Nanobody design against LfgN

A single tyrosine stands out among the glutamines, lysines and nonpolar side chains of a mostly helical site on LfgN, a protein from Photobacterium. The binder is a 112-residue nanobody.

Target sequence: MSQKSISIIKRFIQDIHNDLSDYQQLYQLLKVQHYNMLHRNGDKLTAMAEPHQHLLQQLQLRAEQRTRLLNQLGMDSSPDSINRLIAALPSQYRHPVSGKWQKLKELVHTCMAQNERNSRLLMMQQDILTQVLHPDNDATYQPA

Starting binder: EVQLVESGGGLVQAGGSLRLSCVASGITVSGRIMAWYRQPPGNERDWVATILPRGTIYADSVKGRFTVSRDNAKNTLYLQMNSLEPEDTATYYCWDEPDNIWGQGTLVTVSS

Predicted starting complex, target first:
Amino acid sequence: MSQKSISIIKRFIQDIHNDLSDYQQLYQLLKVQHYNMLHRNGDKLTAMAEPHQHLLQQLQLRAEQRTRLLNQLGMDSSPDSINRLIAALPSQYRHPVSGKWQKLKELVHTCMAQNERNSRLLMMQQDILTQVLHPDNDATYQPA
Amino acid sequence: EVQLVESGGGLVQAGGSLRLSCVASGITVSGRIMAWYRQPPGNERDWVATILPRGTIYADSVKGRFTVSRDNAKNTLYLQMNSLEPEDTATYYCWDEPDNIWGQGTLVTVSS
Repeated sequence: MSQKSISIIKRFIQDIHNDLSDYQQLYQLLKVQHYNMLHRNGDKLTAMAEPHQHLLQQLQLRAEQRTRLLNQLGMDSSPDSINRLIAALPSQYRHPVSGKWQKLKELVHTCMAQNERNSRLLMMQQDILTQVLHPDNDATYQPA
Repeated sequence: EVQLVESGGGLVQAGGSLRLSCVASGITVSGRIMAWYRQPPGNERDWVATILPRGTIYADSVKGRFTVSRDNAKNTLYLQMNSLEPEDTATYYCWDEPDNIWGQGTLVTVSS
């Protein structure tokens, strides 16, 4: 294994660690967002928007960088390619990295599920507001 | 068991400053979303500030006057309050927002 390949692999392992940290932060943000949506704390939700978007941008940039690192090894970012990369690691890294990767996949799914719950709640609140502001359901306001 | 204990409240003249502390046990404050809320006498709890892993957000009423910080070594969250006004009179609460754990509060009274 070349010195260049060893360097790329070390960056890939650090990338998993950084993603674990950032996705844990995202999960916290999504839980806090959900609470404030339920309680209609609009000022706080507005104030959270930029920190939330900044974190999402960092996660997106890191995913793009990870794909470029894998491409330098002649690999794509598919689950099969990543599993093969982990299986090819030196033995002292293989189990710890595999465990962290599995935890990361679980955390990403947890964040996706919470984000879907938040999106559904937001859509439901918008529908209620639309009915209050535009009472088209009231037959007495039929336009010509 | 998770506990949050606020301290540093007291009586202060309008225009004055005060620093509140929130000591956590059972959780680590580093990298955690934590908040300060306040409950004015006879009113509901109002959001004051939230510290995020990267950055801090404030309610408009306190922006520029209040600063949230943390000391990870002491597992402590701080609220520095400057240019205090009588309207800042309230019981101040520390909150572990993701897990909905509140402190018992510390009273701040701002006299005119």

All structures and outcomes here come from computation, not from measurement. Numbering is sequential along each chain, without an antibody scheme, and residues belong to the binder unless marked as the target's. Each mutant is made from the best design so far and compared with it.

1. Trp95 in CDR3 rests against target Tyr35, and Asp99 forms a salt bridge with target Lys31. Is the mutant with Trp95 to Phe and Asp99 to Lys predicted to be a poorer binder? No, a better one, and both edits carry forward. Phe95 still meets target Tyr35, now joined by Asn100, and Ile57 reaches target Pro51. Lys99 has no steady partner, and hydrogen bonds to target Gln28 and Lys44 are lost. Improved packing may outweigh those losses.

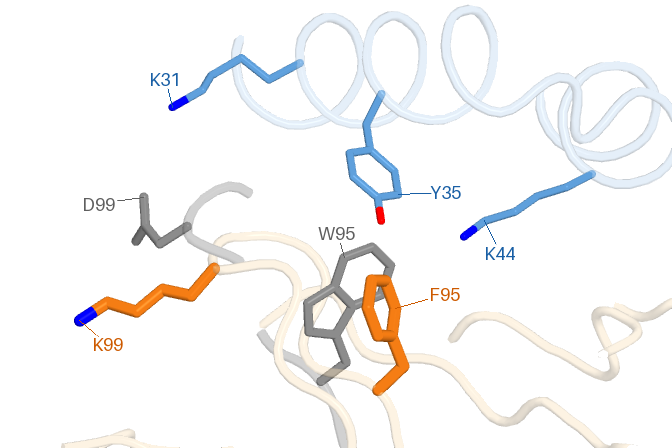
Trp95 to Phe and Asp99 to Lys, old side chains gray and new orange, with target Lys31, Tyr35 and Lys44 in blue. In every panel, a dashed line is a polar contact in that particular model; the discussion ignores those that don't recur across predictions.

2. Pro53 in CDR2 lies against target Gln25, and Asn100 in CDR3 against target Tyr35. Do Pro53 to Glu and Asn100 to Asp reduce predicted affinity? Yes, it seems to decrease. Both contacts persist, and Glu53 adds a hydrogen bond to target Ser21. Stripping water from two unpaired acids may be the cost.

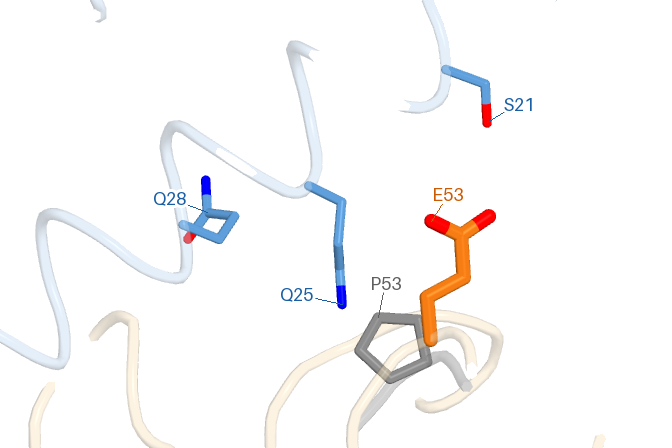
Pro53 to Glu, with target Ser21, Gln25 and Gln28.

3. Arg54 in CDR2 grazes target Gln25, while Phe95 meets target Tyr35. Are Arg54 to Lys and Phe95 to Asp favourable or unfavourable for modelled binding? Strongly unfavourable. Lys54 pairs with target Asp22, but Asp95 makes no lasting contact. The salt bridge probably cannot make up for the lost aromatic packing.

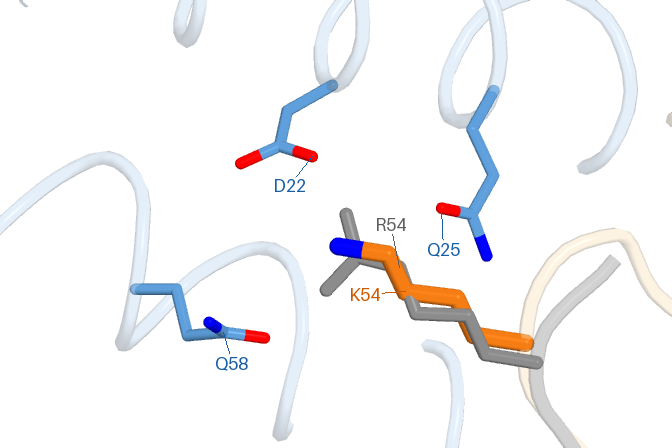
Arg54 to Lys, with target Asp22, Gln25 and Gln58.

4. Ile33 in CDR1 sits against target Gln28 and Val32, and Asn100 against target Tyr35. Do Ile33 to Arg and Asn100 to Gly disrupt the predicted association? Yes, severely. The binder cannot be placed reliably. Arginine may be too long and charged for this partly nonpolar patch, and glycine may loosen CDR3.

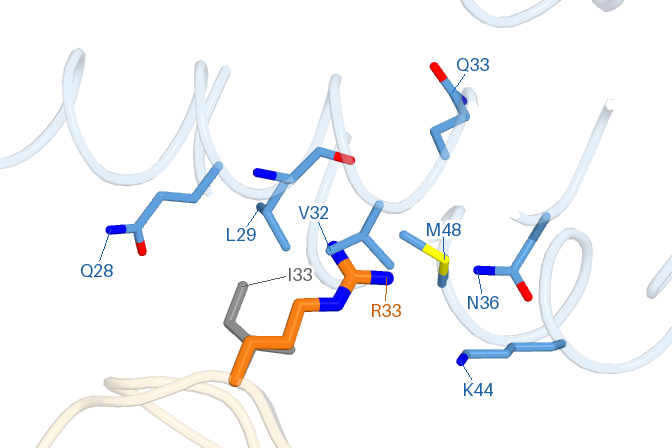
Ile33 to Arg, overlaid on the earlier pose, with target Gln28, Leu29 and Val32.

5. Arg54 brushes target Gln25, while Glu97 in CDR3 touches target Val32 and pairs with target Lys44. With Arg54 to Tyr and Glu97 to Arg, is the mutant expected to bind less or more avidly? Far less avidly. The pose changes, putting Tyr54 against target Val32, Lys44, Ala47 and Met48, and Arg97 by target Gln25 and His54. Reversing the charge that faces the lysine plausibly drives the shift.

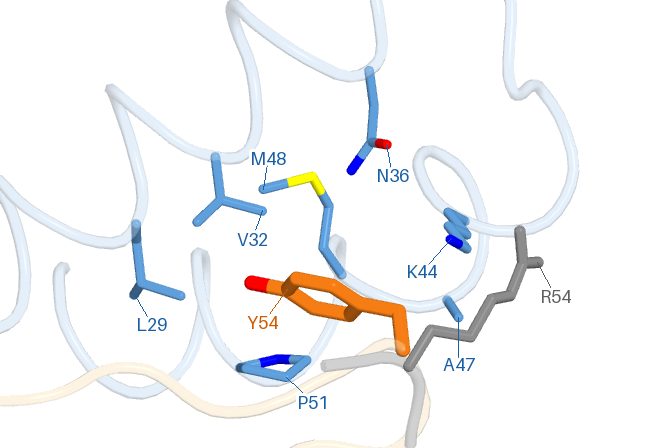
Arg54 to Tyr, the old binder overlaid on the mutant's pose, with target Val32, Lys44, Ala47 and Met48.

6. Thr50 in CDR2 just reaches target Lys44, and Phe95 leans on target Tyr35. Do Thr50 to Val and Phe95 to Leu give a poorer predicted binder? Yes, a poorer one. Val50 settles against target Lys44 and Met48, but Leu95 has no stable contact, suggesting that nonpolar character alone is insufficient at position 95.

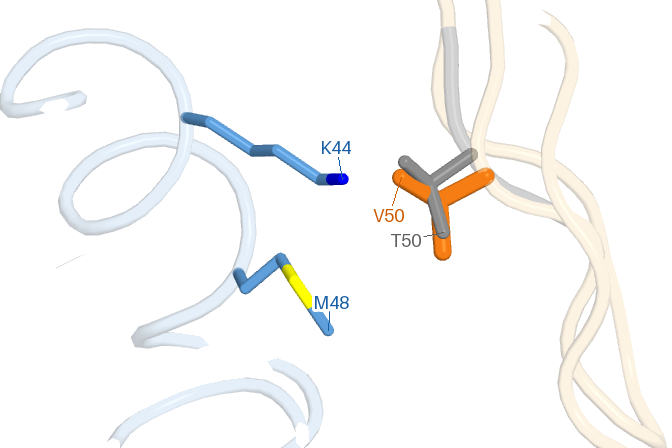
Thr50 to Val, with target Lys44 and Met48.

7. Arg54 skims target Gln25, and Phe95 contacts target Tyr35. Do Arg54 to Asp and Phe95 to Tyr reduce computed affinity? Yes, it seems to fall. Asp54 remains peripheral, and Tyr95 only grazes the target's tyrosine. The added hydroxyl may hinder the rings' fit.

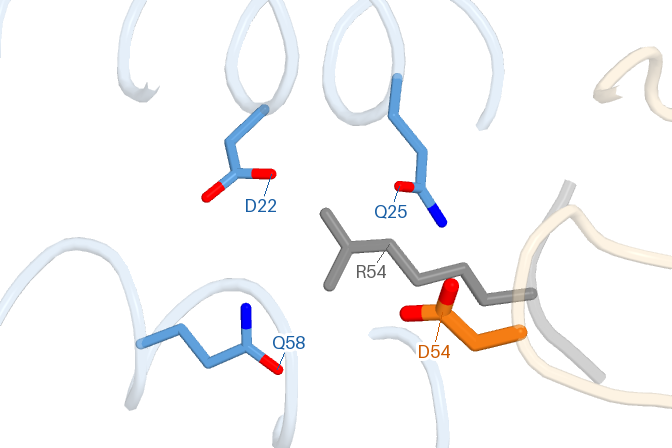
Arg54 to Asp, with target Asp22, Gln25 and Gln58.

8. In CDR2, Ile57 covers target Ala47, Met48 and Pro51, while Tyr58 brushes target Ala47. Are Ile57 to Val and Tyr58 to Phe favourable or unfavourable for predicted binding? Favourable, and both carry forward. Val57 retains target Ala47 and Met48, while Phe58 has no regular partner. Thr50 now meets target Met48, and Ile33's backbone and Pro98 engage target Gln28. Trimming these side chains may let the binder sit closer.

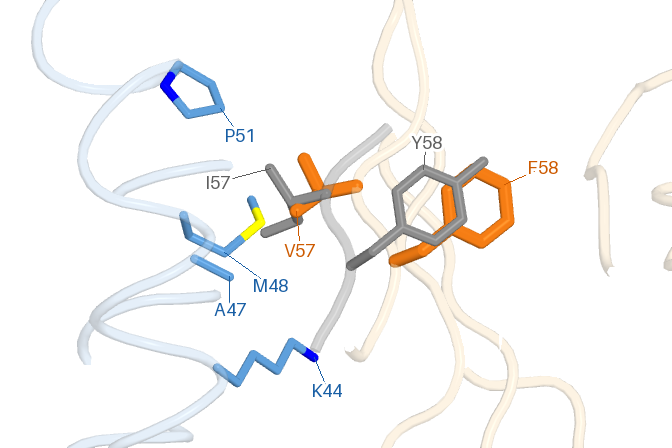
Ile57 to Val and Tyr58 to Phe, with target Ala47, Met48 and Pro51.

9. Leu52 in CDR2 rests on target Pro51, and Phe95 on target Tyr35. Do Leu52 to Tyr and Phe95 to Tyr disrupt the modelled association? Yes, greatly. Tyr52 keeps the proline contact, but Tyr95 again hardly reaches its partner, and Ile33 and Pro98 lose interactions with target Gln28. Arg54 pairs with target Asp22 but nears the like-charged target Arg62. Extra bulk may unsettle the fit.

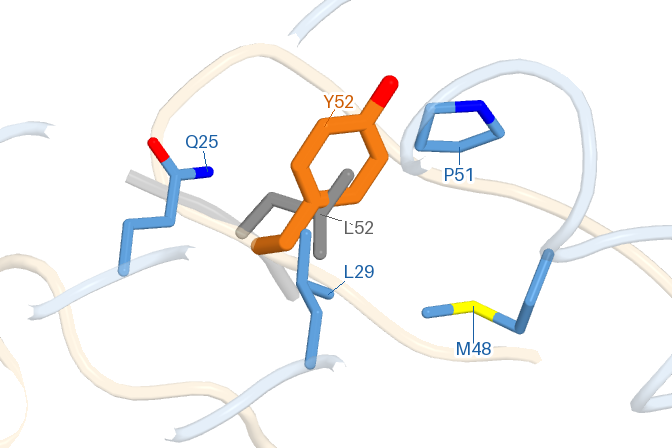
Leu52 to Tyr, with target Leu29, Met48 and Pro51.

10. Leu52 and Pro53 touch target Pro51 and Gln25, respectively. With Leu52 to Asp and Pro53 to Val, is binding predicted to be less or more avid? Much less avid. No dependable pose emerges. An acid probably suits the nonpolar surroundings poorly, and removing proline may relax the loop.

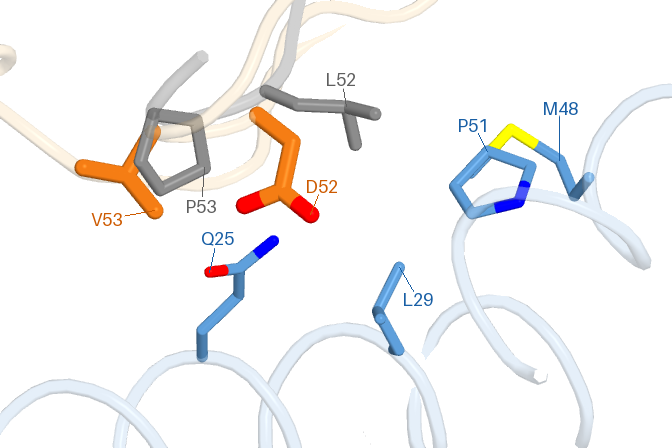
Leu52 to Asp and Pro53 to Val, overlaid on the earlier pose, with target Gln25 and Pro51.

11. Arg54 now skirts target His54 and Gln58, and Pro98 in CDR3 lies on target Gln28. Do Arg54 to Lys and Pro98 to Val make a poorer predicted binder? No, a better one, and both carry forward. Val98 keeps the glutamine contact, while Lys54 has no steady partner. The contacts do not explain the gain.

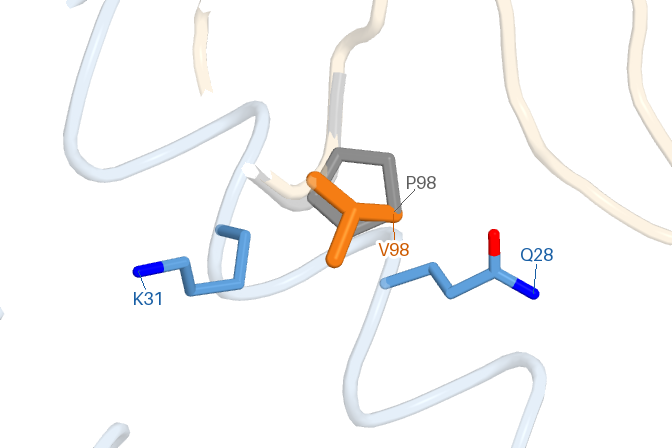
Pro98 to Val, with target Gln28 and Lys31.

12. Ile33 nestles against target Gln28 and Leu29, its backbone hydrogen-bonded to the glutamine, and Phe95 meets target Tyr35. Do Ile33 to Leu and Phe95 to Trp reduce predicted affinity? Yes, it seems to drop sharply. The binder relocates, with Leu33 on target Met75, Arg84 and Ala88, and Trp95 on that alanine. The new shapes may fit the original site poorly together.

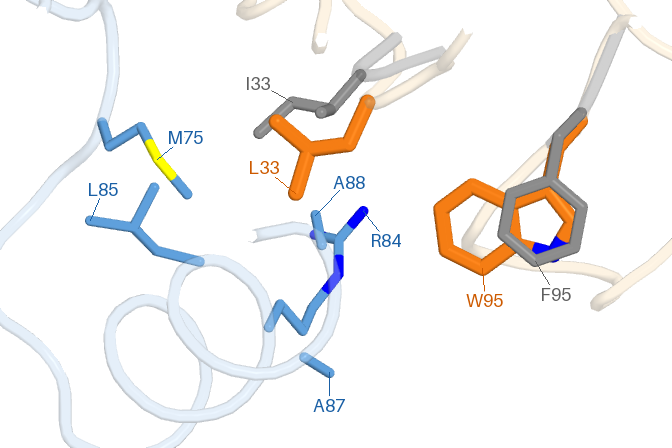
Ile33 to Leu and Phe95 to Trp, the old binder overlaid on the mutant's pose, with target Met75, Arg84 and Ala88.

13. Ile33 faces target Gln28 and Leu29, and Phe95 faces target Tyr35. Are Ile33 to Leu and Phe95 to Leu favourable or unfavourable for computed binding? Highly unfavourable. Leu33 reproduces the old contacts, whereas Leu95 again loses its partner. The missing ring is the likelier cause, although neither edit is tested alone.

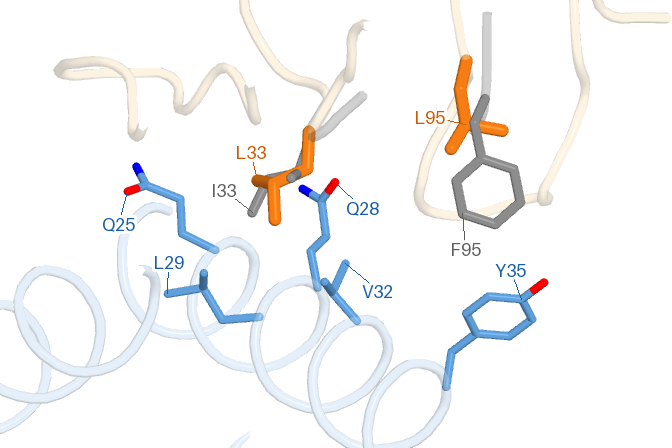
Ile33 to Leu and Phe95 to Leu, with target Gln28, Leu29 and Tyr35.

14. In CDR1, Gly31's backbone hydrogen-bonds to target Gln28, and Ala35 lightly touches target Lys44. Do Gly31 to Ala and Ala35 to Asp disrupt the predicted association? Yes, it weakens. Ala31 keeps the bond and Asp35 forms a salt bridge with the lysine, but Leu52 leaves target Pro51. Another acid may add little where Glu97 already supplies one.

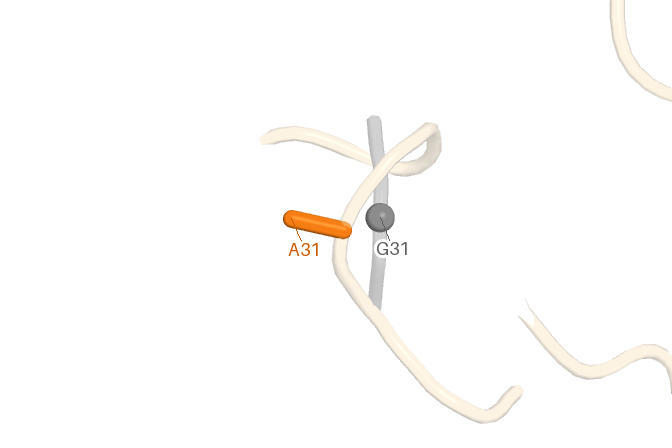
Gly31 to Ala, with no target residue near enough to draw.

15. Phe95 and Asn100 both press on target Tyr35. With Phe95 to Trp and Asn100 to Ile, is the mutant expected to bind less or more avidly? Far less avidly. Both replacements still touch the tyrosine, so the contacts leave this loss unexplained.

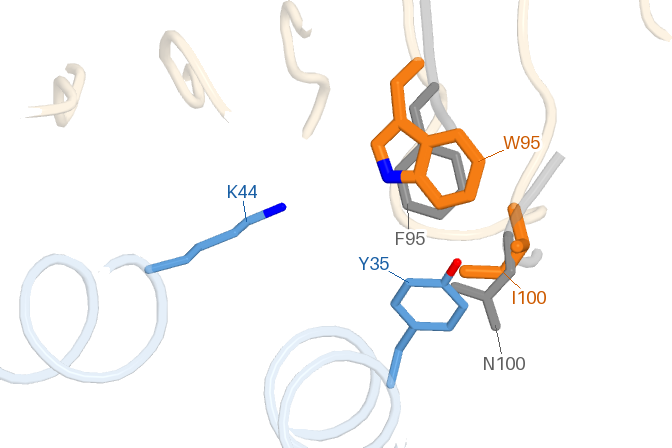
Phe95 to Trp and Asn100 to Ile, with target Tyr35 and Lys44.

16. The backbones of Gly31 and Ile33 bond to target Gln28, and Ile33 also touches target Leu29. Do Gly31 to Thr and Ile33 to Phe give a poorer predicted binder? No, a roughly equivalent one, and neither edit is kept. Both bonds survive, and Phe33 reaches target Gln25 as Pro53 lets go of it, perhaps an even trade.

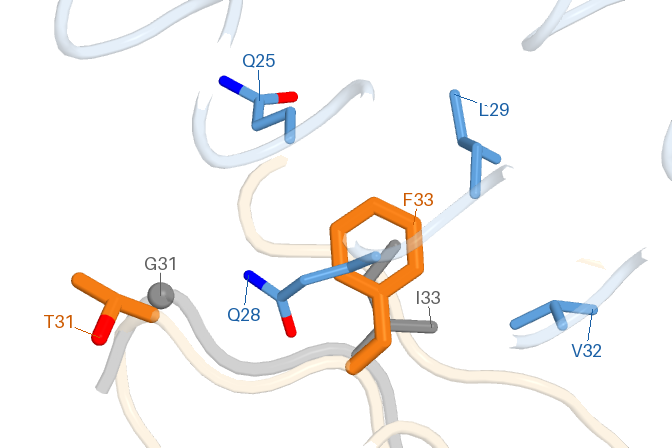
Gly31 to Thr and Ile33 to Phe, with target Gln25, Gln28 and Leu29.

17. Gly31 bonds to target Gln28, and Pro53 rests on target Gln25. Do Gly31 to Pro and Pro53 to Gln reduce modelled affinity? No, it seems about steady, and the best design so far stands. Pro31 loses the backbone bond, while Gln53 hydrogen-bonds to target Ser21 and Gln25, which may compensate.

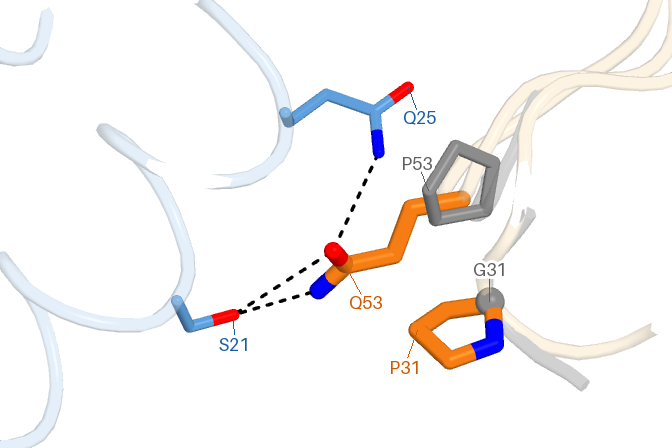
Gly31 to Pro and Pro53 to Gln, with target Ser21 and Gln25.

18. Val57 sits on target Ala47 and Met48, and Val98 on target Gln28. Are Val57 to Ile and Val98 to Pro favourable or unfavourable for predicted binding? Very unfavourable. Ile57 regains target Pro51, but Pro98 only grazes the glutamine, which also loses its bonds to Gly31 and Ile33. Thr50 leaves target Met48. One or both valines probably help seat the loops.

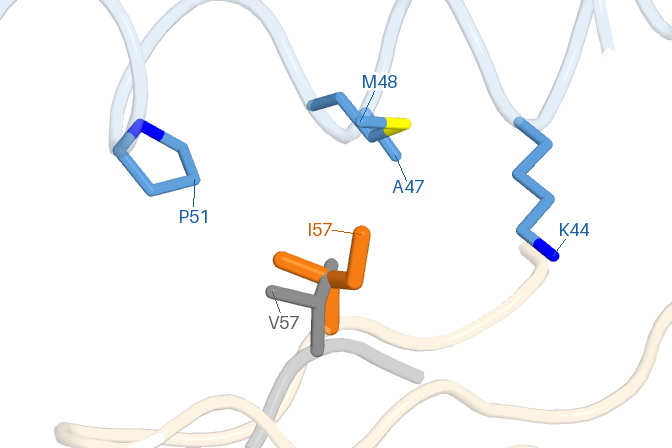
Val57 to Ile, with target Ala47, Met48 and Pro51.

The best design overall is mutant 11, predicted to bind far better than the start, with a confidently modelled interface. It carries Arg54 to Lys, Ile57 to Val, Tyr58 to Phe, Trp95 to Phe, Pro98 to Val and Asp99 to Lys.

Final binder: EVQLVESGGGLVQAGGSLRLSCVASGITVSGRIMAWYRQPPGNERDWVATILPKGTVFADSVKGRFTVSRDNAKNTLYLQMNSLEPEDTATYYCFDEVKNIWGQGTLVTVSS

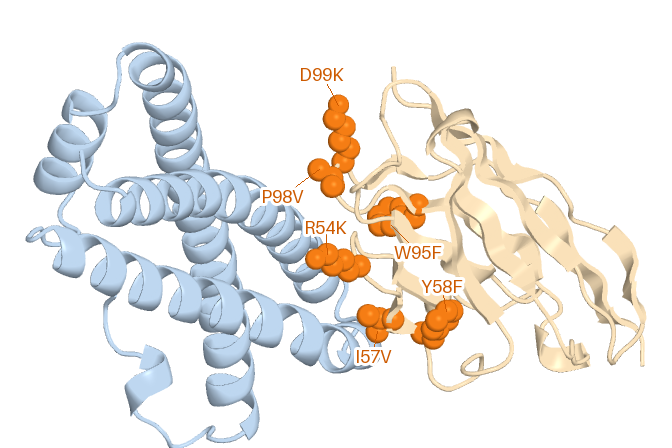
The final complex, with the target pale blue, the binder pale orange and side chains that differ from the start as orange spheres.

Because every mutant pairs two edits, preferences at single positions are inferences. The predictions favour Phe95, alongside Asn100, against target Tyr35. They favour an acid at 97 facing target Lys44, which framework Tyr37 and Trp47 also contact. Modestly sized Thr50, Leu52 and Val57 cover the nonpolar patch of target Ala47, Met48 and Pro51. Around target Gln28, they favour a nonpolar side chain at 33 and valine at 98, with backbone hydrogen bonds from 31 and 33. Positions 31 and 53 tolerate some uncharged alternatives.

The predictions argue against replacing Phe95, reversing the charge at 97, or introducing arginine at 33 or acids at 35, 52, 53 and 100. They generally favour preserving close packing over adding a salt bridge at its expense.